# Mutants of a minibinder against TadA

The target is the Flp pilus assembly complex ATPase component TadA, from Bacillaceae.

Target sequence: MNGLISIEKTAEKILTRAIVESASDIHIFFRGEGPLIQFRIDNRLVPQETLSFFEAERLIAHLKFLASMDIGEKRRPQSGAIIINLANQVVGLRLSTLPAAYLESLVIRSIPQHPSSRTVILISKHRSKFDCTPEAFPWHAHIYRYDW

Starting binder sequence: YENMSPDDLADLIFHADFILQMSSNEQIRRETRQALREMIDALRKKGYSLSDYFSEEEVRGILEIANE

The two are predicted to dock like this:
């Protein structure tokens, strides 16, 4: 573990902040002087923070691990999905990676077409592996609409 | 691409478009543009169009950048 913050906590912080700010996408991409995290908020890319190359590689690898993607494969397009509990909320995320200079590019998109409702149900209808049992979670369901 | 869902292809198309807008590296741009074209073709072979996933403005931009 490099320094005082685990990679798991770093990932949780970034994802939670994106949810709080209602970002539709998270981008991790090498730009200019180094890796940059950007959120798309209200259809505008807003820089959030820069990372060292090492920090960015660790973060991307961790996210790929969570999404069951091939961590070692950096030259082919990949797509994956995560269902994760963040701040007592079950969140569905779609991830993609593409080759880029110095660092593979990673995009995270929320699964909902809207931030309002029905996100988990839409995923359940399309993929059983992605299925989140709507009525089983004692989470803050008002965000994820247990009217599945 | 043949085994990817249309949703997965749409995610990759979105991502490729972003890279092509942001990168100045000619090798990355060339490889990404080719991948974008293949992803669009795969989506169409599955019976979907870009309009199923993107707004008219987004579709126009994606097709323009794919054909540069």
């Amino acid at each position: 573990m490099n320094g005082l913050i685990s990679i798991e906590k770093t990932a949780e912080k970034i994802l939670t902040r994106a949810i709080v700010e209602s970002a539709s996408d998270i981008h991790i991409f090498f730009r200019g002087e180094g890796p940059l995290i950007q959120f798309r908020i209200d259809n505008r890319l807003v820089p959030q923070e820069t990372l060292s190359f090492f920090e960015a590689e660790r973060l991307i690898a961790h996210l790929k691990f969570l999404a069951s993607m091939d961590i070692g494969e950096k030259r082919r397009p990949q797509s994956g999905a995560i269902i994760i509990n963040l701040a007592n909320q079950v969140v569905g995320l779609r991830l993609s990676t593409l080759p880029a200079a110095y660092l593979e590019s990673l995009v995270i998109r929320s699964i909902p077409q809207h931030p309002s409702s029905r996100t988990v149900i839409l995923i359940s209808k399309h993929r059983s592996k992605f299925d989140c049992t709507p009525e089983a979670f004692p989470w803050h369901a008002h965000i994820y609409r247990y009217d599945w | 691409y043949e085994n990817m869902s249309p949703d997965d292809l749409a995610d990759l198309i979105f991502h490729a478009d972003f890279i092509l807008q942001m990168s100045s590296n000619e090798q990355i741009r060339r490889e990404t543009r080719q991948a974008l074209r293949e992803m669009i073709d795969a989506l169409r072979k599955k019976g979907y169009s870009l309009s199923d996933y993107f707004s008219e403005e987004e579709v126009r931009g994606i097709l323009e950048i794919a054909n540069e």

All structures and binding outcomes here were predicted by computation, and none was measured.

## Ile28 to Leu

The first mutant swapped Ile28 to Leu in the binder's second helix and was more likely to bind, by the model. Isoleucine had rested against the target's Ala100 and Ala101, whereas leucine touched only Ala100, so the contacts did not explain the gain. Leucine branches farther from the backbone and generally suits a helix better, which may have helped. This mutant became the parent sequence.

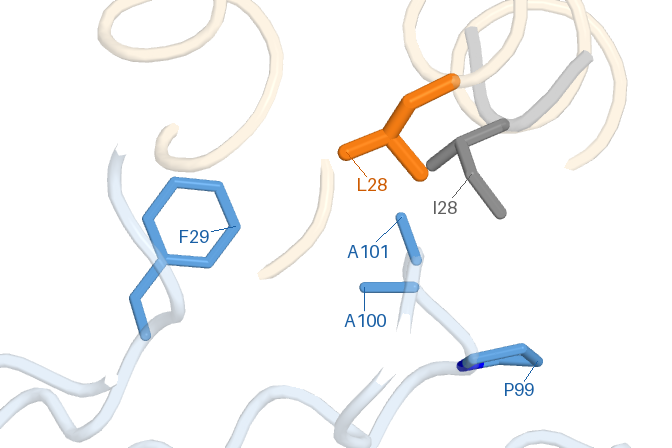
Ile28 to Leu, with the old side chain in gray, the new one in orange, and target residues Phe29, Pro99, Ala100 and Ala101 in blue. Only one of the repeated predictions is pictured each time, with dashes for its possible hydrogen bonds; the description keeps to bonds found in a majority of the models.

## His15 to Lys and Phe18 to Ile

Swapping His15 to Lys and Phe18 to Ile, both in the first helix, made binding far less likely in the model. His15 had hydrogen-bonded to the target's Ser96 and Ser105 while nestling among Thr97, Leu98, Leu106 and Val107. Phe18 had covered the target's His27, Phe29 and Leu45.

The mutant could not be placed reliably on the target. Losing both flat rings probably spoiled the fit against the strands, though either swap might have been responsible. The parent sequence was kept.

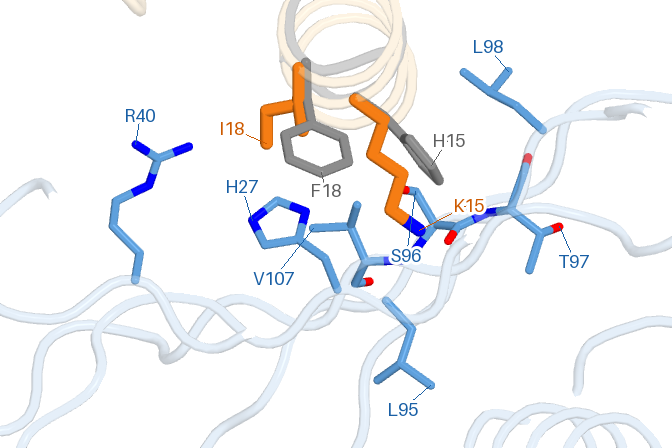
His15 to Lys and Phe18 to Ile, laid onto the earlier design's pose, with target residues including His27, Ser96, Leu98 and Val107.

## His15 to Met and Ala16 to Ile

The model judged a mutant with His15 to Met and Ala16 to Ile far less likely to bind, and found no dependable arrangement for the complex. Methionine offers a nonpolar surface but cannot reproduce histidine's hydrogen bonds to the target's serines. Ala16 had only grazed the target's Leu98, and a bulkier isoleucine may have crowded that spot. The two effects could not be separated, and both swaps were dropped.

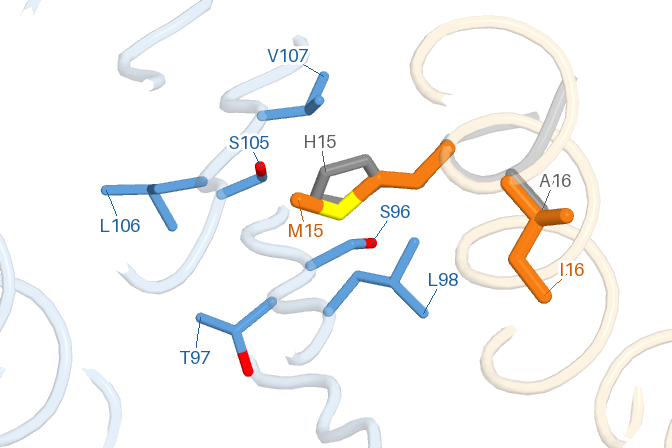
His15 to Met and Ala16 to Ile, with target residues including Ser96, Leu98, Ser105 and Val107.

## Leu12 to Phe and Met22 to Gln

With Leu12 to Phe and Met22 to Gln in the first helix, the predicted likelihood of binding rose. Leu12 had touched the target's Pro77 and Leu98, and the broader phenylalanine also reached Gln78, Ser79 and Ser96. Met22 had leaned on the target's Leu45. Glutamine kept that contact, met Phe29 and Arg31, and hydrogen-bonded to Arg31 and Gln38, its amide apparently suiting these polar neighbors.

The binder also shifted. Its Met4 took over from Tyr1 and Met39 against the target's Pro77, and its Asp8 fitted less closely against the target's Ser79. Neither swap could be credited alone, and both entered the parent sequence.

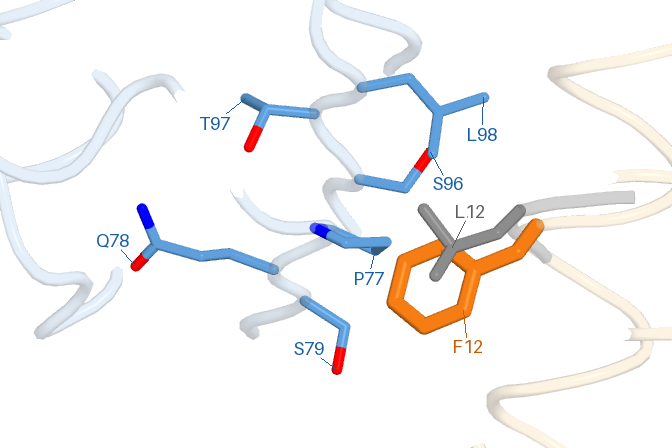
Leu12 to Phe, with target residues including Pro77, Gln78, Ser79, Ser96 and Leu98.

## Asp11 to Tyr and Phe18 to Asn

Asp11 to Tyr, together with Phe18 to Asn, left the binder far less likely to bind, by the model. In the first helix, Asp11 had formed salt bridges with the target's Arg94 and Arg109, which a neutral tyrosine cannot do. Asparagine, small and polar, was probably a poor substitute for the ring that had lain over the target's His27, Phe29 and Leu45. No trustworthy pose emerged to distinguish these possibilities, and the parent sequence stood.

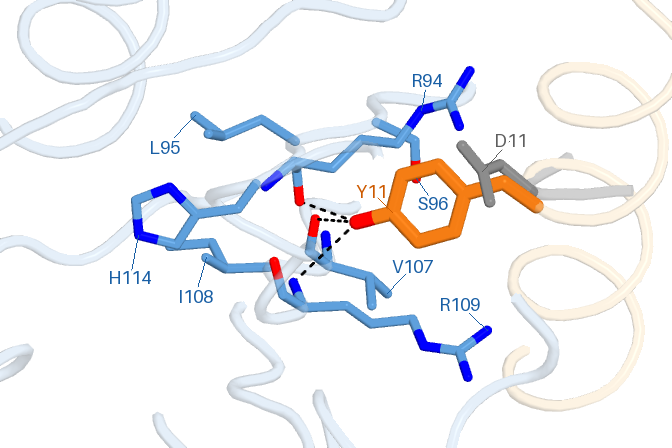
Asp11 to Tyr, with target residues including Arg94, Val107 and Arg109.

## Ser23 to Phe and Tyr53 to Leu

Two loop swaps, Ser23 to Phe and Tyr53 to Leu, gave a mutant that the model found far less likely to bind. Ser23 had sat against the target's Phe29, and Tyr53 against its His114. There may have been no room for a ring at position 23, or the loss of tyrosine may have unsettled the other loop. With the mutant's position on the target uncertain, the cause remained open. Neither swap was retained.

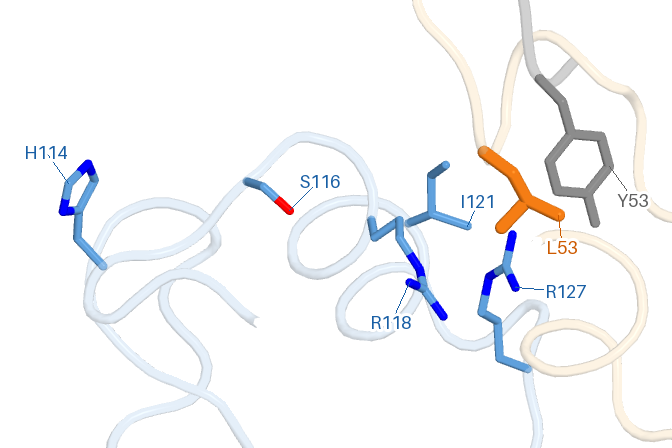
Tyr53 to Leu, with target residues including His114, Ser116 and Arg118.

## Phe54 to Trp

The swap of Phe54 to Trp left the modelled likelihood of binding about the same. Neither side chain at this loop position made lasting contact with the target, so the larger ring apparently had nothing to add to the interface. The parent sequence kept phenylalanine.

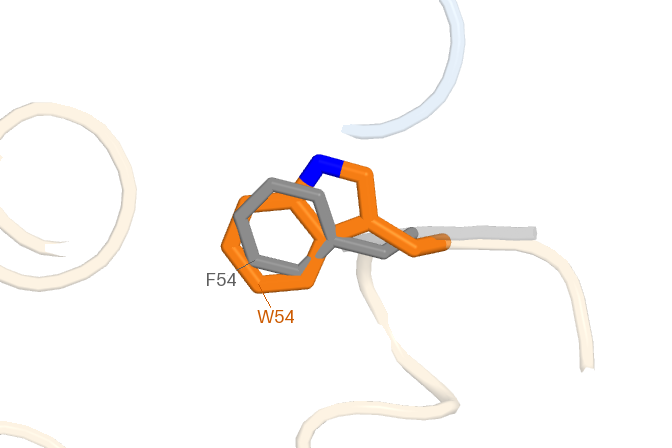
Phe54 to Trp, with the old binder laid onto the new pose and no target residue near enough to be drawn.

## Leu28 to Val

Binding became less likely, by the model, when Leu28 was swapped to Val. In the parent sequence, leucine by now reached the target's Phe29 as well as Ala100. Valine lost Phe29 and settled against Ala100 and Ala101, as isoleucine had at the start. Both valine and isoleucine branch next to the backbone, so shape seemed to matter here beyond nonpolar character. Leucine stayed.

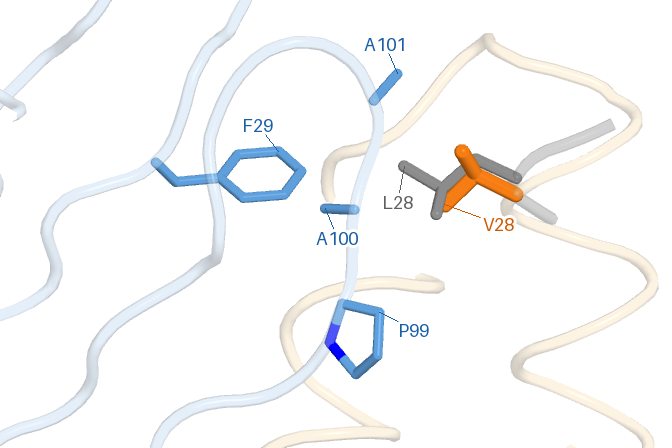
Leu28 to Val, with target residues Phe29, Pro99, Ala100 and Ala101.

## Phe18 to Tyr and Met39 to Phe

A mutant carrying Phe18 to Tyr and Met39 to Phe was far more likely to bind, according to the model. Tyrosine preserved the ring's contacts with the target's His27, Phe29 and Leu45 and added a hydrogen bond to Gln38. In the second helix, Met39 had made no consistent contact, whereas phenylalanine lay against the target's Pro77 and Leu98.

A hydroxyl beside a polar partner and a ring on a nonpolar patch were both plausible gains, though their shares were unknown. The pair was carried into the parent sequence.

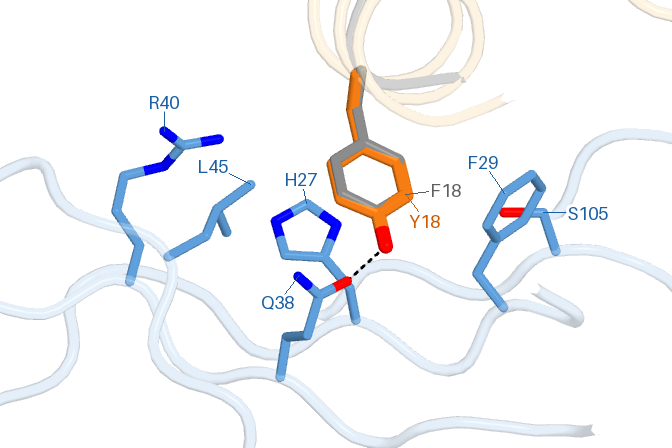
Phe18 to Tyr, with target residues including His27, Phe29, Gln38 and Leu45.

## Ser5 to Asn and Phe12 to Leu

Ser5 to Asn, combined with Phe12 to Leu, made little difference to the predicted chance of binding. Loop position 5 had no regular target partner with either residue. Leu12 held on to the target's Pro77 and Leu98 but gave up Gln78, Ser79 and Ser96. The binder's Asp8 traded its hydrogen bond to the target's Ser79 for packing, its Met4 left Pro77, and its Gln22 lost the bond to Gln38.

Phenylalanine's extra reach therefore seemed dispensable in this background, a reminder that more contacts need not mean a better design. The parent sequence was unchanged.

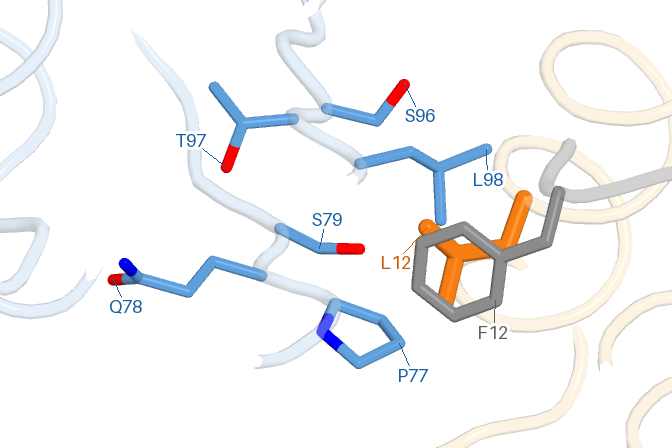
Phe12 to Leu, with target residues including Pro77, Gln78, Ser79 and Leu98.

## Tyr18 to Val

The model rated the Tyr18 to Val mutant less likely to bind. Valine touched only the target's His27, losing Phe29, Leu45 and the hydrogen bond to Gln38. The binder's Ile19, Ser23 and Leu28 also came away from the target's Phe29. New contacts from the binder's Asp8, Asp11 and His15 did not make up the difference. The ring apparently helped seat a whole stretch of the binder around Phe29, and it was kept.

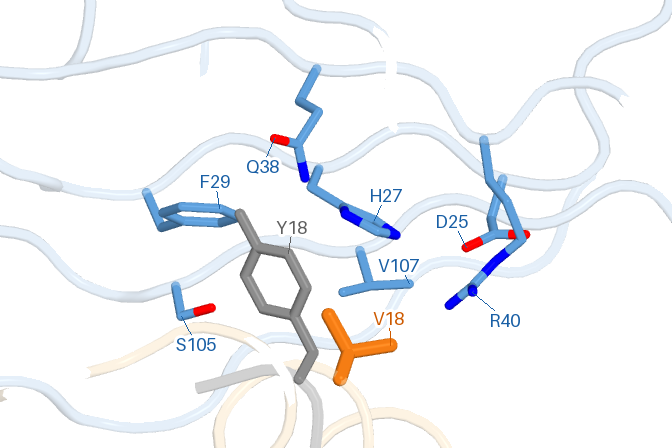
Tyr18 to Val, with target residues including His27, Phe29 and Gln38.

## Phe39 to His

Phe39 to His, on its own, made the binder far less likely to bind in the model. Histidine did not maintain the contacts with the target's Pro77 and Leu98, probably because its smaller, polar ring suited that nonpolar patch poorly. Elsewhere, the binder's Met4 left Pro77, and its Asp8 and Gln22 lost hydrogen bonds to the target's Ser79 and Gln38. This single swap showed how much the prediction depended on position 39, where phenylalanine remained.

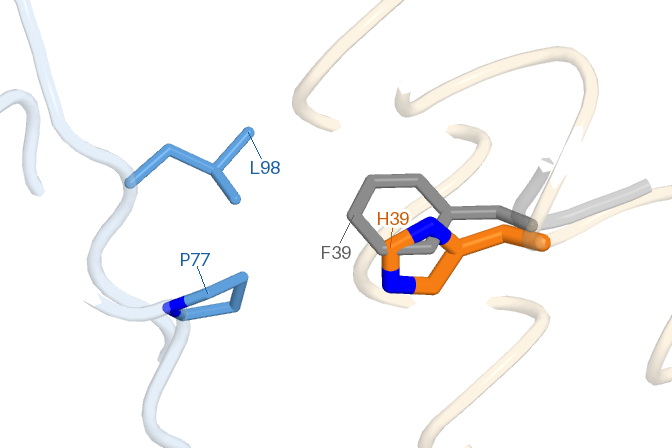
Phe39 to His, with target residues Pro77 and Leu98.

## Phe14 to Leu and Asn25 to Leu

For the mutant with Phe14 to Leu and Asn25 to Leu, the modelled chance of binding fell. Phe14, in the first helix, had spread across the target's Asp25, Val107 and Arg109. Leucine merely brushed Arg109, and the pose moved. The binder's loop position 25 only skimmed the target's Ala101 before and after. The lost ring was thus the likelier cause, although it was not tested alone. Both swaps were discarded.

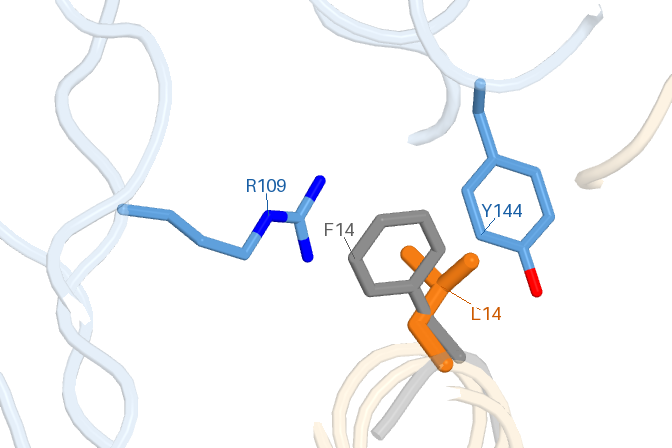
Phe14 to Leu, with the old binder laid onto the new pose and target residues Arg109 and Tyr144.

## Tyr18 to Phe and Leu28 to Ile

Swapping Tyr18 to Phe and Leu28 to Ile restored two starting residues and made binding less likely, by the model. Phenylalanine still covered the target's His27, Phe29 and Leu45 but had no hydroxyl for Gln38. Isoleucine exchanged the target's Phe29 for Ala101, and the binder's Ser23 also lost touch with Phe29. Since isoleucine had already fared worse than leucine, the decline could not be pinned on the missing hydrogen bond. The parent sequence was retained.

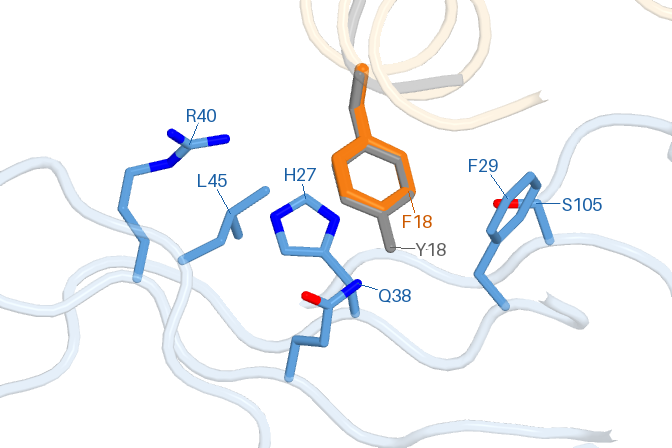
Tyr18 to Phe, with target residues including His27, Phe29, Gln38 and Leu45.

## His15 to Tyr

With His15 swapped to Tyr, binding was predicted to be far less likely, and the model could not settle on a convincing complex. Tyrosine is also aromatic, but it is longer and carries its polar group at the tip. It probably could neither fit the space between the target's Leu98 and Val107 nor match histidine's bonds to Ser96 and Ser105. The swap was not adopted.

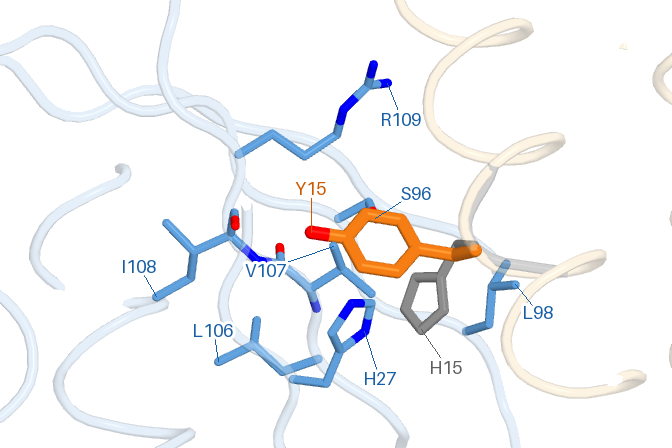
His15 to Tyr, laid onto the earlier design's pose, with target residues including Ser96, Leu98 and Val107.

## His15 to Ser

The His15 to Ser mutant was less likely to bind, by the model. Serine kept a hydrogen bond to the target's Ser96 and contact with Leu98, but lost Thr97, Ser105, Leu106 and Val107. Unlike the mutants with lysine, methionine or tyrosine here, it still had a defined pose. A small polar group seemed to be accommodated while doing only part of histidine's job, so His15 stayed.

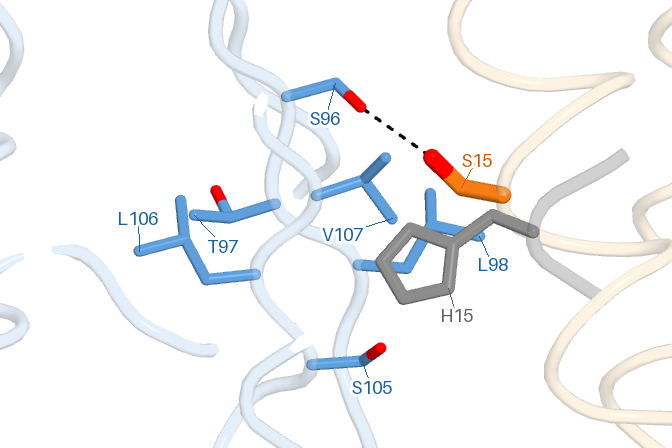
His15 to Ser, with target residues including Ser96, Leu98, Ser105 and Val107.

## Asp8 to Asn and Phe39 to Asp

Together, Asp8 to Asn and Phe39 to Asp sharply lowered the predicted likelihood of binding. In the first helix, asparagine kept the hydrogen bond to the target's Ser79 but, being neutral, lost the salt bridge to Arg94. Aspartate at position 39 did not engage the target's Pro77 and Leu98, and the binder's Met4 also left Pro77. Given the histidine result, a polar residue at 39 might have accounted for the decline by itself, so the value of the charge at 8 remained uncertain. The parent sequence stood.

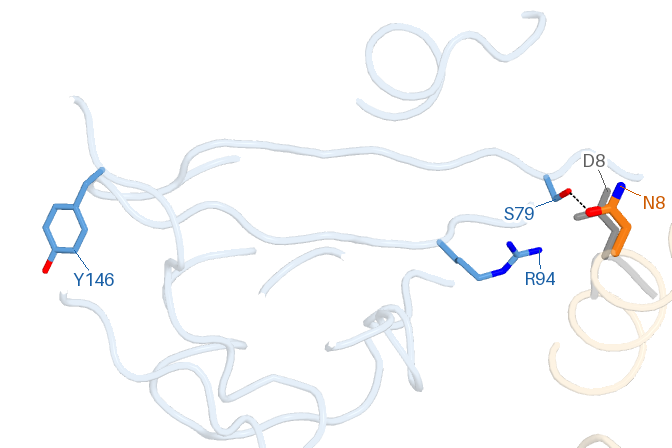
Asp8 to Asn, with target residues Ser79, Arg94 and Tyr146.

## The resulting design

The best design was the mutant that introduced Tyr18 and Phe39, and it also carried Phe12, Gln22 and Leu28. By the model, it was far more likely to bind than the starting binder, and its interface was predicted with confidence.

Final binder sequence: YENMSPDDLADFIFHADYILQQSSNEQLRRETRQALREFIDALRKKGYSLSDYFSEEEVRGILEIANE

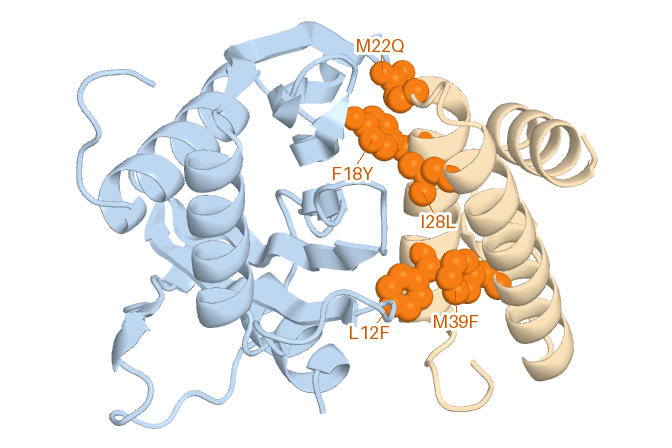
The whole final complex, with the target in pale blue, the binder in pale orange, and side chains that differ from the start as orange spheres.

## What TadA wants from a binder

The predictions favored a first helix laid across the target's strands, with histidine at binder position 15 filling the space by Leu98 and Val107 and bonding to Ser96 and Ser105. At position 18 they favored an aromatic ring over the target's His27, Phe29 and Leu45, with tyrosine also reaching Gln38. In the second helix, they favored phenylalanine at 39 against the target's Pro77 and Leu98, and leucine at 28 by Phe29 and Ala100.

Other preferences rested on paired swaps and were less certain. These were the binder's Phe14 over the target's Val107 and Arg109, its Asp8 and Asp11 facing Arg94 (and, for Asp11, Arg109), and its Gln22 by Arg31 and Gln38. Position 12 appeared to accept either leucine or phenylalanine, and the swaps tried at 5 and 54, which lacked target partners, seemed to matter little.

The predictions argued against replacing His15, shrinking the ring at 18, putting valine or isoleucine at 28, and placing a polar or charged side chain at 39. More tentatively, they also argued against removing the ring at 14 or the acidic groups at 8 and 11, and against pairing a bulky residue at 23 with the loss of Tyr53.